# Fitting a nanobody to an HPt domain, variant by variant

The starting design is a 125-residue nanobody that sits against a mostly helical patch of an HPt domain-containing protein from Maridesulfovibrio. All structures and binding outcomes here come from computation, and none from measurement.

Target sequence: MLGESTYIVKIDPDLIDLAPVLMESLNQELDKMMLHIDDANFEKIEELAHSSRGAALTFGFDAYARKLRQLKKTSLDKDVLETIIIFKELRLLLDNVEFI

Starting nanobody: QVQLVESGGGVVQTGDSLMLSCTVSGHTFNTLLDGWFRQTPRKQREFVAAIFWDDGFTIYGNSVKGRFTVSRDNAKNMVYLRMNSLKPEDTAVYFCAVLEYRRGSGGGFERTWYWGQGTQVTVSS

A model of the two together, with the target as the first chain:
């Protein structure tokens, strides 16, 4: 079992009510990216990572956005092990968010 | 600390099967995966197979997909690599590995790889 770690996100108070919708969207996009690993569609993974990064930056998810940039690179390089490791790290970040 | 001990290596013939075992002690809540890598004298260490701790998802290097299977027995703290249809190009030192991570400052993750001593597999023509 992976250990717990907290991902602190500074969020604009005016955006806090939108956080559940954002979290659902980011999780759904990550699920879509994972599905493309089985068919080796790294081009689609890169596209989804790029789109997710825009949303992440808008809401102050800076560490998540940096991981998505890394994911774009590993997908372009077709590095399957590193790509899946980053997927797991992205999921762990989303599962452990604490807004401040 | 995570400690790893491989066993099961040896000399076999082309077409044979072989199963490698790895005793893993010291898994923590930070364990992400158990894996197998291999190395020949002329090449960088090559990814062979991995099994993820949280959900049991498995992945394989392209050169072994369909021939090798990674598995884990949590009750025995064992990780296995079953190697079928062995070829001379599978000759290498095989290493068991564990990847752990922990939270770094700034919301990143620090990764730590632990490696076993390696076990030799030699596949004769």
């Amino acid at each position: 079992m992976l250990g717990e770690s907290t991902y602190i996100v500074k969020i604009d108070p005016d955006l806090i009510d939108l956080a559940p919708v954002l979290m659902e969207s980011l999780n759904q996009e990550l699920d879509k990216m994972m599905l493309h690993i089985d068919d080796a569609n790294f081009e689609k993974i890169e596209e989804l990572a790029h789109s997710s990064r825009g949303a992440a930056l808008t809401f102050g998810f800076d560490a998540y956005a940096r991981k998505l940039r890394q994911l774009k690179k590993t997908s372009l390089d077709k590095d399957v092990l590193e790509t899946i490791i980053i997927f797991k790290e992205l999921r762990l970040l989303l599962d452990n968010v604490e807004f401040i | 600390q995570v400690q790893l001990v491989e066993s099961g290596g040896g000399v076999v013939q082309t077409g044979d099967s072989l199963m490698l075992s790895c005793t893993v002690s010291g898994h923590t809540f930070n364990t992400l995966l158990d894996g197998w890598f291999r190395q020949t004298p002329r090449k960088q260490r090559e990814f062979v197979a991995a099994i993820f701790w949280d959900d049991g998802f498995t992945i394989y290097g392209n050169s072994v997909k369909g021939r090798f299977t990674v598995s884990r027995d949590n009750a025995k703290n064992m990780v296995y690599l079953r190697m079928n249809s062995l070829k001379p190009e599978d000759t290498a030192v095989y290493f068991c590995a564990v990847l752990e991570y922990r939270r770094g400052s700034g919301g990143g993750f620090e990764r730590t790889w632990y490696w076993g001593q390696g076990t030799q597999v030699t596949v004769s023509s």

Residues are numbered sequentially along each chain, without an antibody numbering scheme.

Nonpolar side chains from all three CDRs and the framework cover the target's Leu81, Ile84 and Ile85. In CDR2, Asp54 and Asp55 form salt bridges with target Lys88. CDR3 reaches across the target's Glu89, Leu92 and Leu93 to its N-terminal segment. Each variant is built on the current lead, the best design so far, and compared with it.

## 1. G106S

The backbone of CDR3's Gly106 hydrogen-bonds to target Arg66. With serine here, predicted affinity is essentially unchanged. Ser106 only grazes the target's Ala63 and Arg66, which suggests the lost hydrogen bond contributes little. The starting design remains the lead.

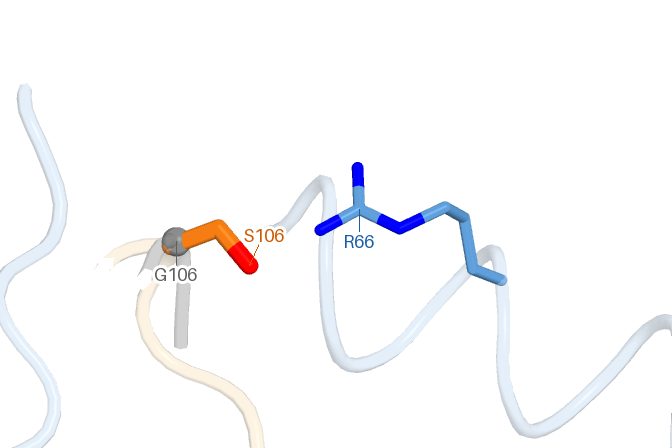
G106S beside target Arg66, with the old side chain in gray, the new one in orange and target residues in blue. Each close-up shows one of several predicted models, with close polar atoms joined by dashes; the text goes by what most predictions agree on, which may be fewer bonds.

## 2. F29M

Phe29 in CDR1 brushes the target's Met1, Leu2 and Gly3. Swapping it for methionine is predicted to be harmless, though no help. Met29 still skims Met1 and Leu2, and so light a contact probably has little need of a ring. The lead stays the same.

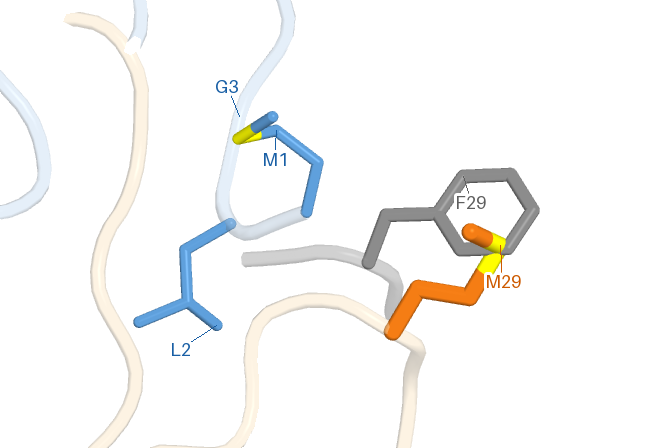
F29M near target Met1, Leu2 and Gly3.

## 3. L33F

Leu33 in CDR1 rests against target Ile85. Phenylalanine is predicted to impair binding and is dropped. The ring reaches target Leu81 as well, but the binder's Phe52 loses Ile85 and its Tyr101 loses Leu2. The extra bulk may unsettle neighboring side chains.

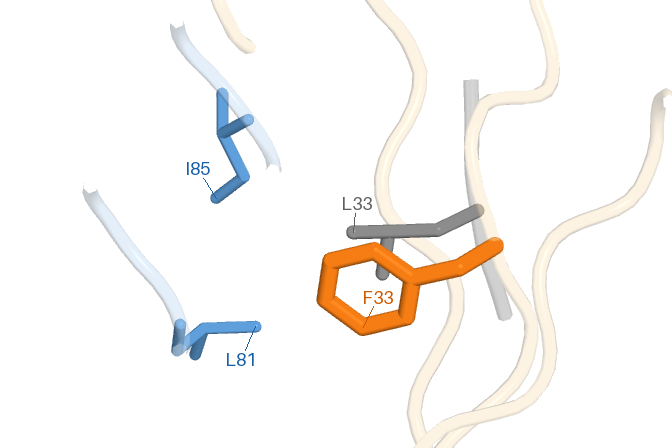
L33F with target Leu81 and Ile85.

## 4. F29L

Phe29, lightly touching the target's first three residues, now becomes leucine. Computed binding holds level, and the lead is unchanged. Leu29 makes no lasting target contact, and the same Phe52 and Tyr101 contacts disappear as with L33F. Those losses alone therefore may not explain that variant's decline.

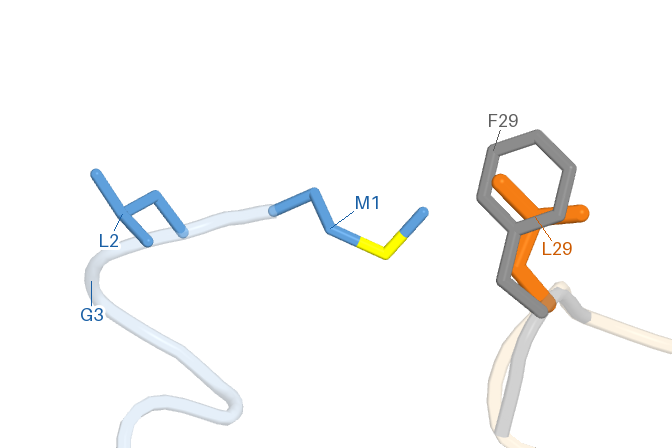
F29L near target Met1, Leu2 and Gly3.

## 5. F52H

Phe52 in CDR2 lies across the target's Ile84, Ile85 and Lys88. Predicted affinity falls with histidine, so phenylalanine stays. His52 keeps Ile84 and Lys88 but loses Ile85. The binder's Leu33, Phe57 and Ile59 also lose nonpolar contacts, while its Arg111 and Trp113 move onto Ile85. A smaller, more polar ring is probably a poorer cover for this hydrophobic patch.

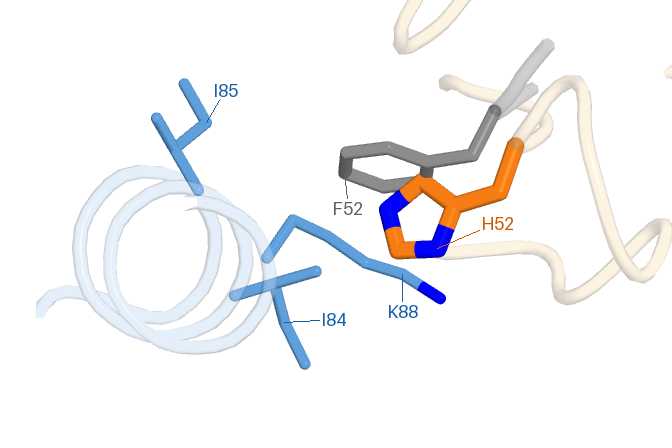
F52H with target Ile84, Ile85 and Lys88.

## 6. F57Y/G108D

Phe57 in CDR2 contacts target Ile84, while Gly108 in CDR3 has no regular partner. Together, the substitutions are computed to be favorable, and this variant becomes the lead.

Tyr57 keeps Ile84 and adds a hydrogen bond to target Asp38, as its hydroxyl allows. Asp108 forms a salt bridge with target Arg66, and the binder's Ile59 picks up Val80. Either new polar contact could help, and this variant cannot separate them.

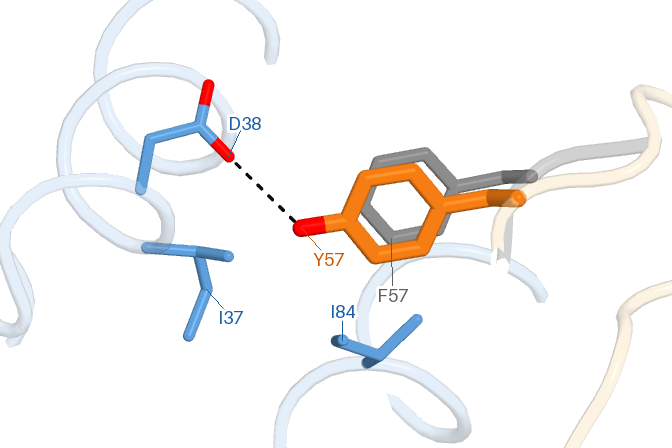
F57Y with target Ile37, Asp38 and Ile84.

## 7. D55N

Asp55 in CDR2 forms a salt bridge with target Lys88. Computed binding goes down with asparagine, which is not kept. Asn55 only brushes the lysine, the binder's Asp54 fits less closely against it, and Ile59 loses Val80. Asparagine has nearly the shape of aspartate, so the missing charge is the likely cause.

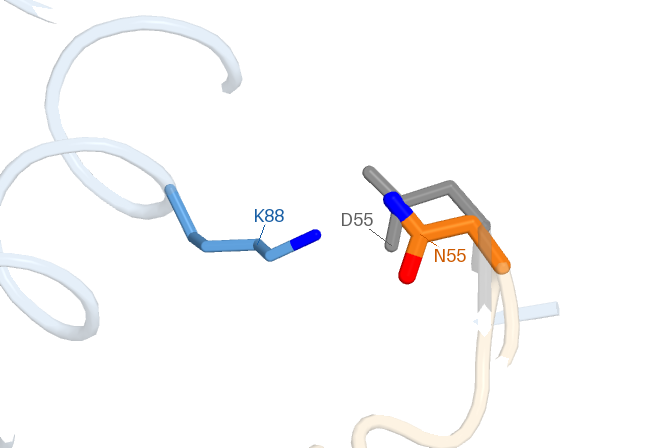
D55N beside target Lys88.

## 8. Y101G/F109L

In the current lead's CDR3, Tyr101 contacts target Glu89 and Leu92, and Phe109 contacts both of those and Leu93. Replacing the pair leaves predicted affinity about where it was, and neither substitution is adopted.

Leu109 keeps the same partners, while Gly101 scarcely reaches Leu92. The binder's Leu32 loses Ile85, but Asn30 and Arg103 gain hydrogen bonds to target Ser5 and Thr6, respectively. The rings may be dispensable, or gains may offset losses.

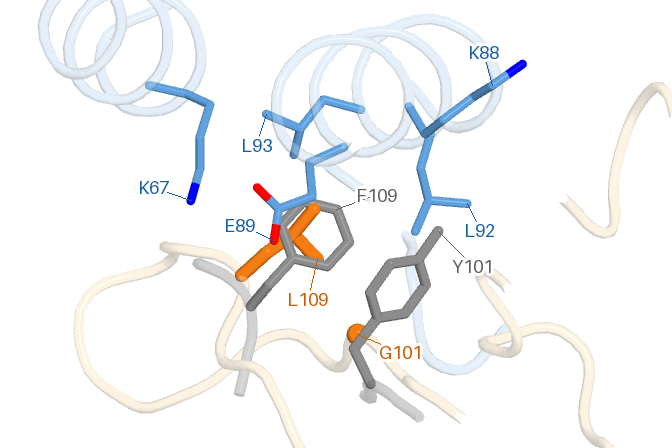
Y101G/F109L with target Lys67, Lys88, Glu89, Leu92 and Leu93.

## 9. T31I

Thr31 in CDR1 makes no consistent contact with the target. Isoleucine is predicted to improve binding and joins the lead. Ile31 also stays clear of the target, while the binder's Arg103 gains Leu93 and Tyr101 loses Glu89. These contacts offer no clear explanation, though an effect on loop shape is possible.

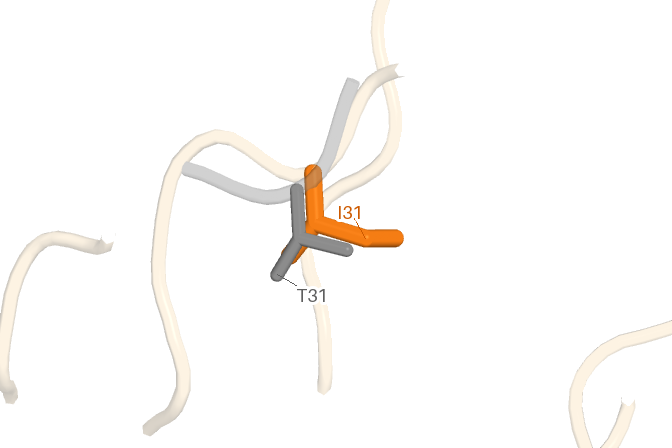
T31I, with no target residue close enough to be drawn.

## 10. D55H

Asp55, paired with target Lys88, is changed to histidine. Predicted affinity falls sharply, and aspartate stays. His55 has no stable hold on the target, and the binder's Arg103 loses Leu93. As with asparagine, the negative charge is gone, and the bulkier ring may add to the cost.

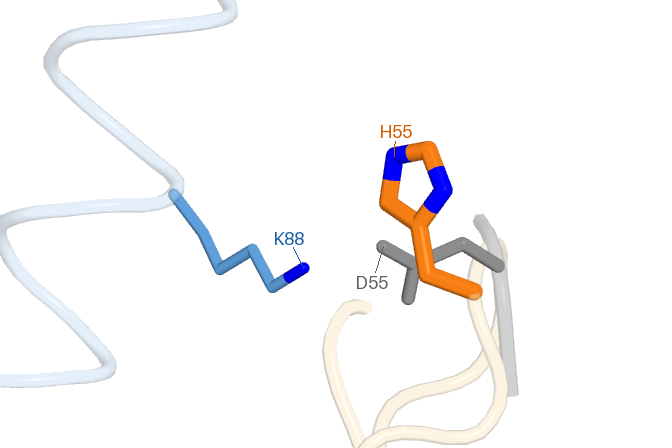
D55H beside target Lys88.

## 11. R111H

Arg111 in CDR3 forms salt bridges with target Glu82 and Glu89 but also sits near the positive Lys67. Histidine is computed to be neutral and is not carried forward. His111 lies against Glu89 and hydrogen-bonds to it, and the binder's Ser105 gains Ile8. Relief from the repulsion may help balance the lost salt bridges.

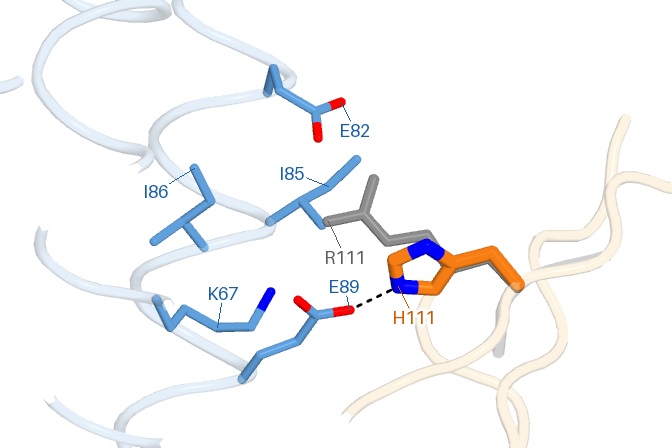
R111H with target Lys67, Glu82, Ile85, Ile86 and Glu89.

## 12. D108S

Asp108 holds the salt bridge to target Arg66 introduced in variant 6. With serine, computed binding hardly moves, and the lead keeps aspartate. Ser108 has no regular target contact, and the binder's Arg103 trades Ser5 and Leu93 for Asn96. The bridge seems dispensable, which hints that Tyr57 mattered more in variant 6, although F57Y was not tried alone.

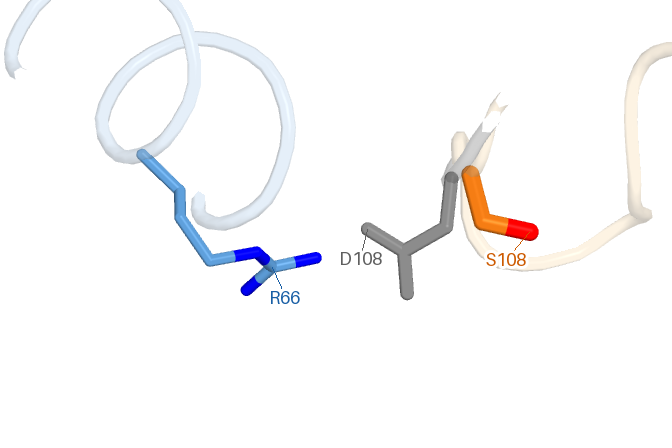
D108S beside target Arg66.

## 13. D55P

Proline now replaces Asp55, the salt-bridge partner of target Lys88. This is computed to be strongly unfavorable and is discarded. Pro55 just grazes the lysine, Asp54 fits less snugly against it, and the binder's Leu32 and Phe52 lose Ile85. Like asparagine and histidine, proline lacks the charge, and its rigid backbone may also distort CDR2.

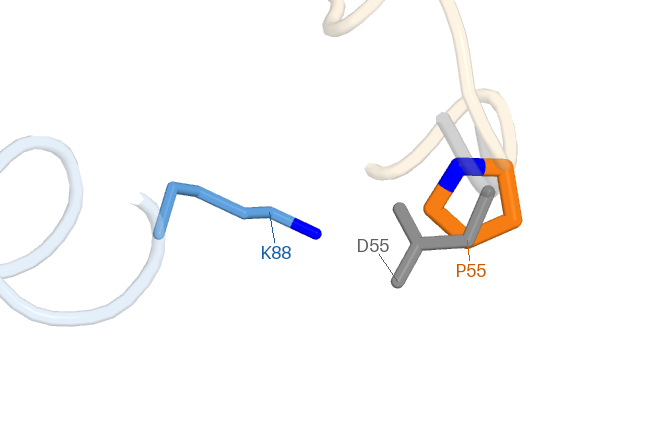
D55P beside target Lys88.

## 14. G104D

Gly104 in CDR3 has no settled contact with the target. Predicted affinity rises with aspartate, giving a new lead. Asp104 only skims target Thr6, while the neighboring Ser105 gains contact with Ile8. Replacing a flexible glycine may steady the loop, but the contacts leave the cause uncertain, since R111H gained the same Ile8 contact without a predicted benefit.

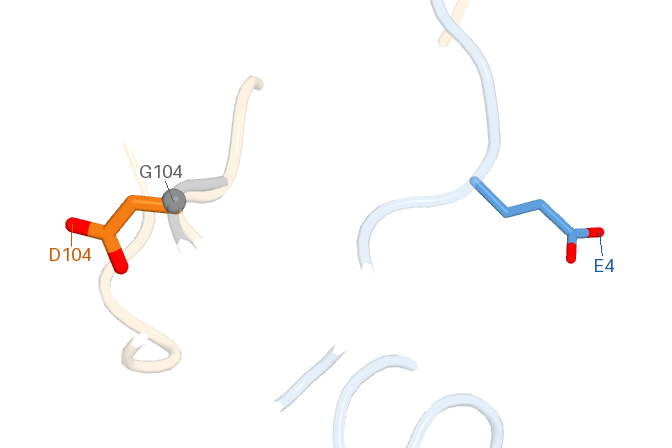
G104D near target Glu4.

## 15. R103L

Arg103 in CDR3 lies against target Ser5 and Leu93, with hydrogen bonds to Ser5 from both its backbone and its side chain. Leucine is predicted to be helpful and is carried forward. Leu103 gives up the side-chain hydrogen bond but keeps the other contacts. A compact, nonpolar side chain probably suits Leu93 better than a long, charged one.

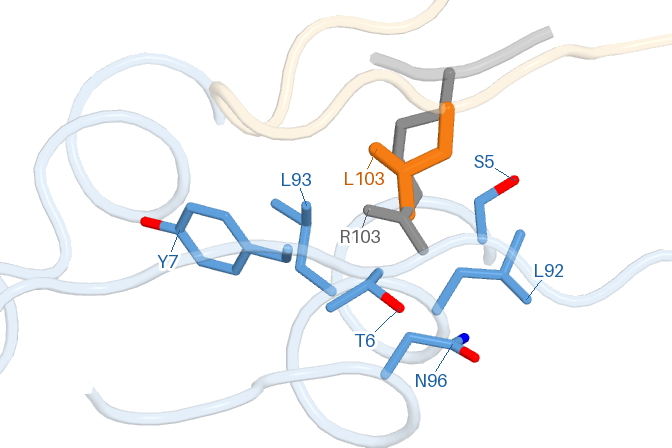
R103L with target Ser5, Thr6, Tyr7, Leu92, Leu93 and Asn96.

## 16. S105W

Ser105 in CDR3 touches target Ile8, and their backbones share a hydrogen bond. Tryptophan makes no real difference to computed binding, so serine stays. Trp105 preserves both interactions and adds contact with target Thr6. The backbone pairing may matter more here than side-chain size.

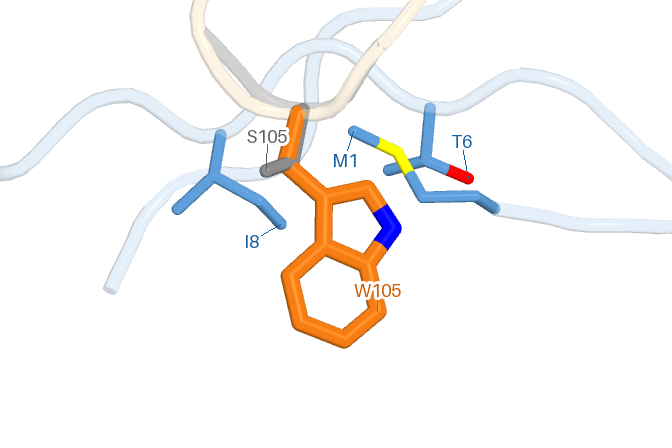
S105W with target Met1, Thr6 and Ile8.

## 17. L99M

Leu99 in CDR3 sits against target Ile85. Methionine is predicted to be harmless but brings no gain, and the lead stands. Met99 keeps Ile85, and the binder's Leu32 picks up Lys88. Either medium-sized nonpolar side chain appears to serve.

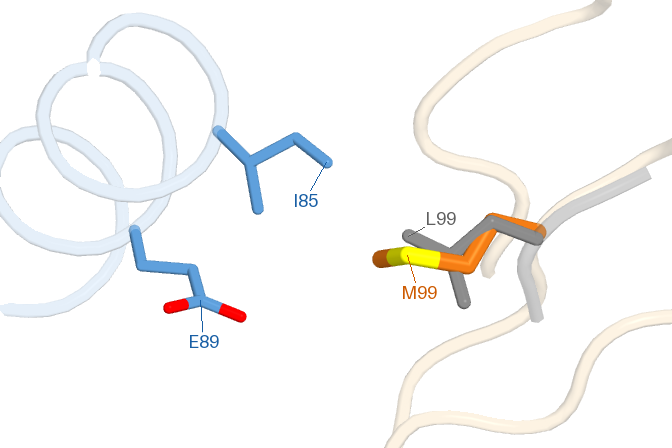
L99M with target Ile85 and Glu89.

## 18. I59V

Ile59 in CDR2 contacts target Leu81 and Ile84. With the shorter valine, predicted affinity stays about the same, and isoleucine is retained. Val59 keeps Ile84 but loses Leu81, suggesting that this particular contact adds little.

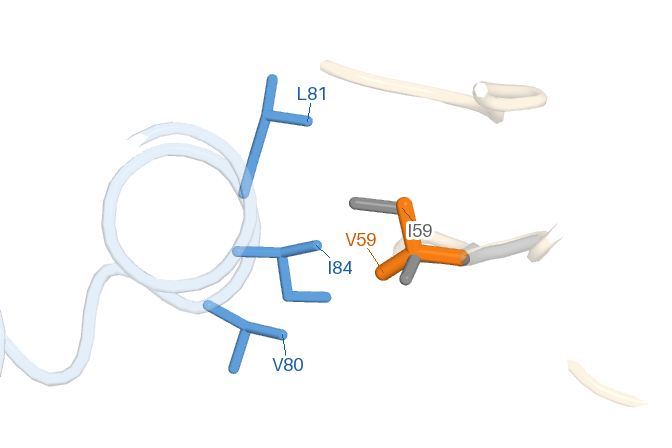
I59V with target Val80, Leu81 and Ile84.

## What this target wants from a binder

The best design overall is variant 15, which carries T31I/F57Y/R103L/G104D/G108D. Its computed binding is far better than that of the starting design, and its interface is predicted with confidence.

Final nanobody: QVQLVESGGGVVQTGDSLMLSCTVSGHTFNILLDGWFRQTPRKQREFVAAIFWDDGYTIYGNSVKGRFTVSRDNAKNMVYLRMNSLKPEDTAVYFCAVLEYRLDSGGDFERTWYWGQGTQVTVSS

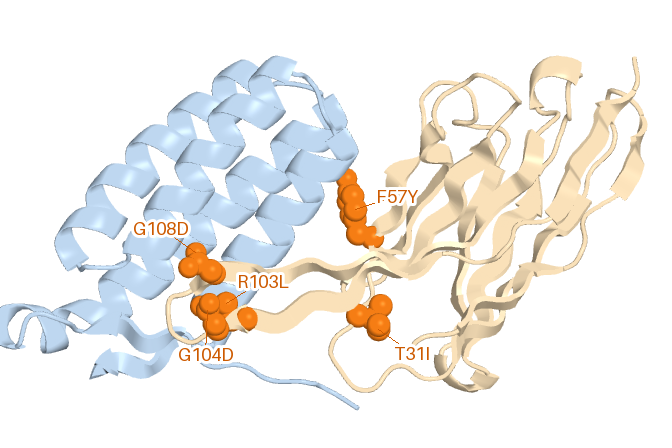
The final complex, with the target in pale blue, the binder in pale orange and the side chains that differ from the start as orange spheres.

The predictions favor a well-fitted nonpolar cover over the target's Leu81, Ile84 and Ile85, supplied by the binder's Leu32, Leu33, Phe47, Phe52, Tyr57, Ile59 and Leu99. Modest changes at 59 and 99 are tolerated, but a bulky ring at 33 and a polar ring at 52 are best avoided.

The clearest predicted need is aspartate at binder position 55, facing target Lys88 alongside Asp54. Every replacement tried lowers computed binding, histidine and proline severely. The salt bridges from binder positions 108 and 111 appear much more negotiable.

Elsewhere, the predictions favor leucine over arginine at binder position 103, against target Leu93, with the backbones of 103 and 105 bonded to the target's Ser5 and Ile8. Tyr57, which reaches target Asp38, is favored in combination with Asp108. Ile31 and Asp104 both raise predicted affinity with little or no direct contact, so loop positions just outside the interface also deserve attention.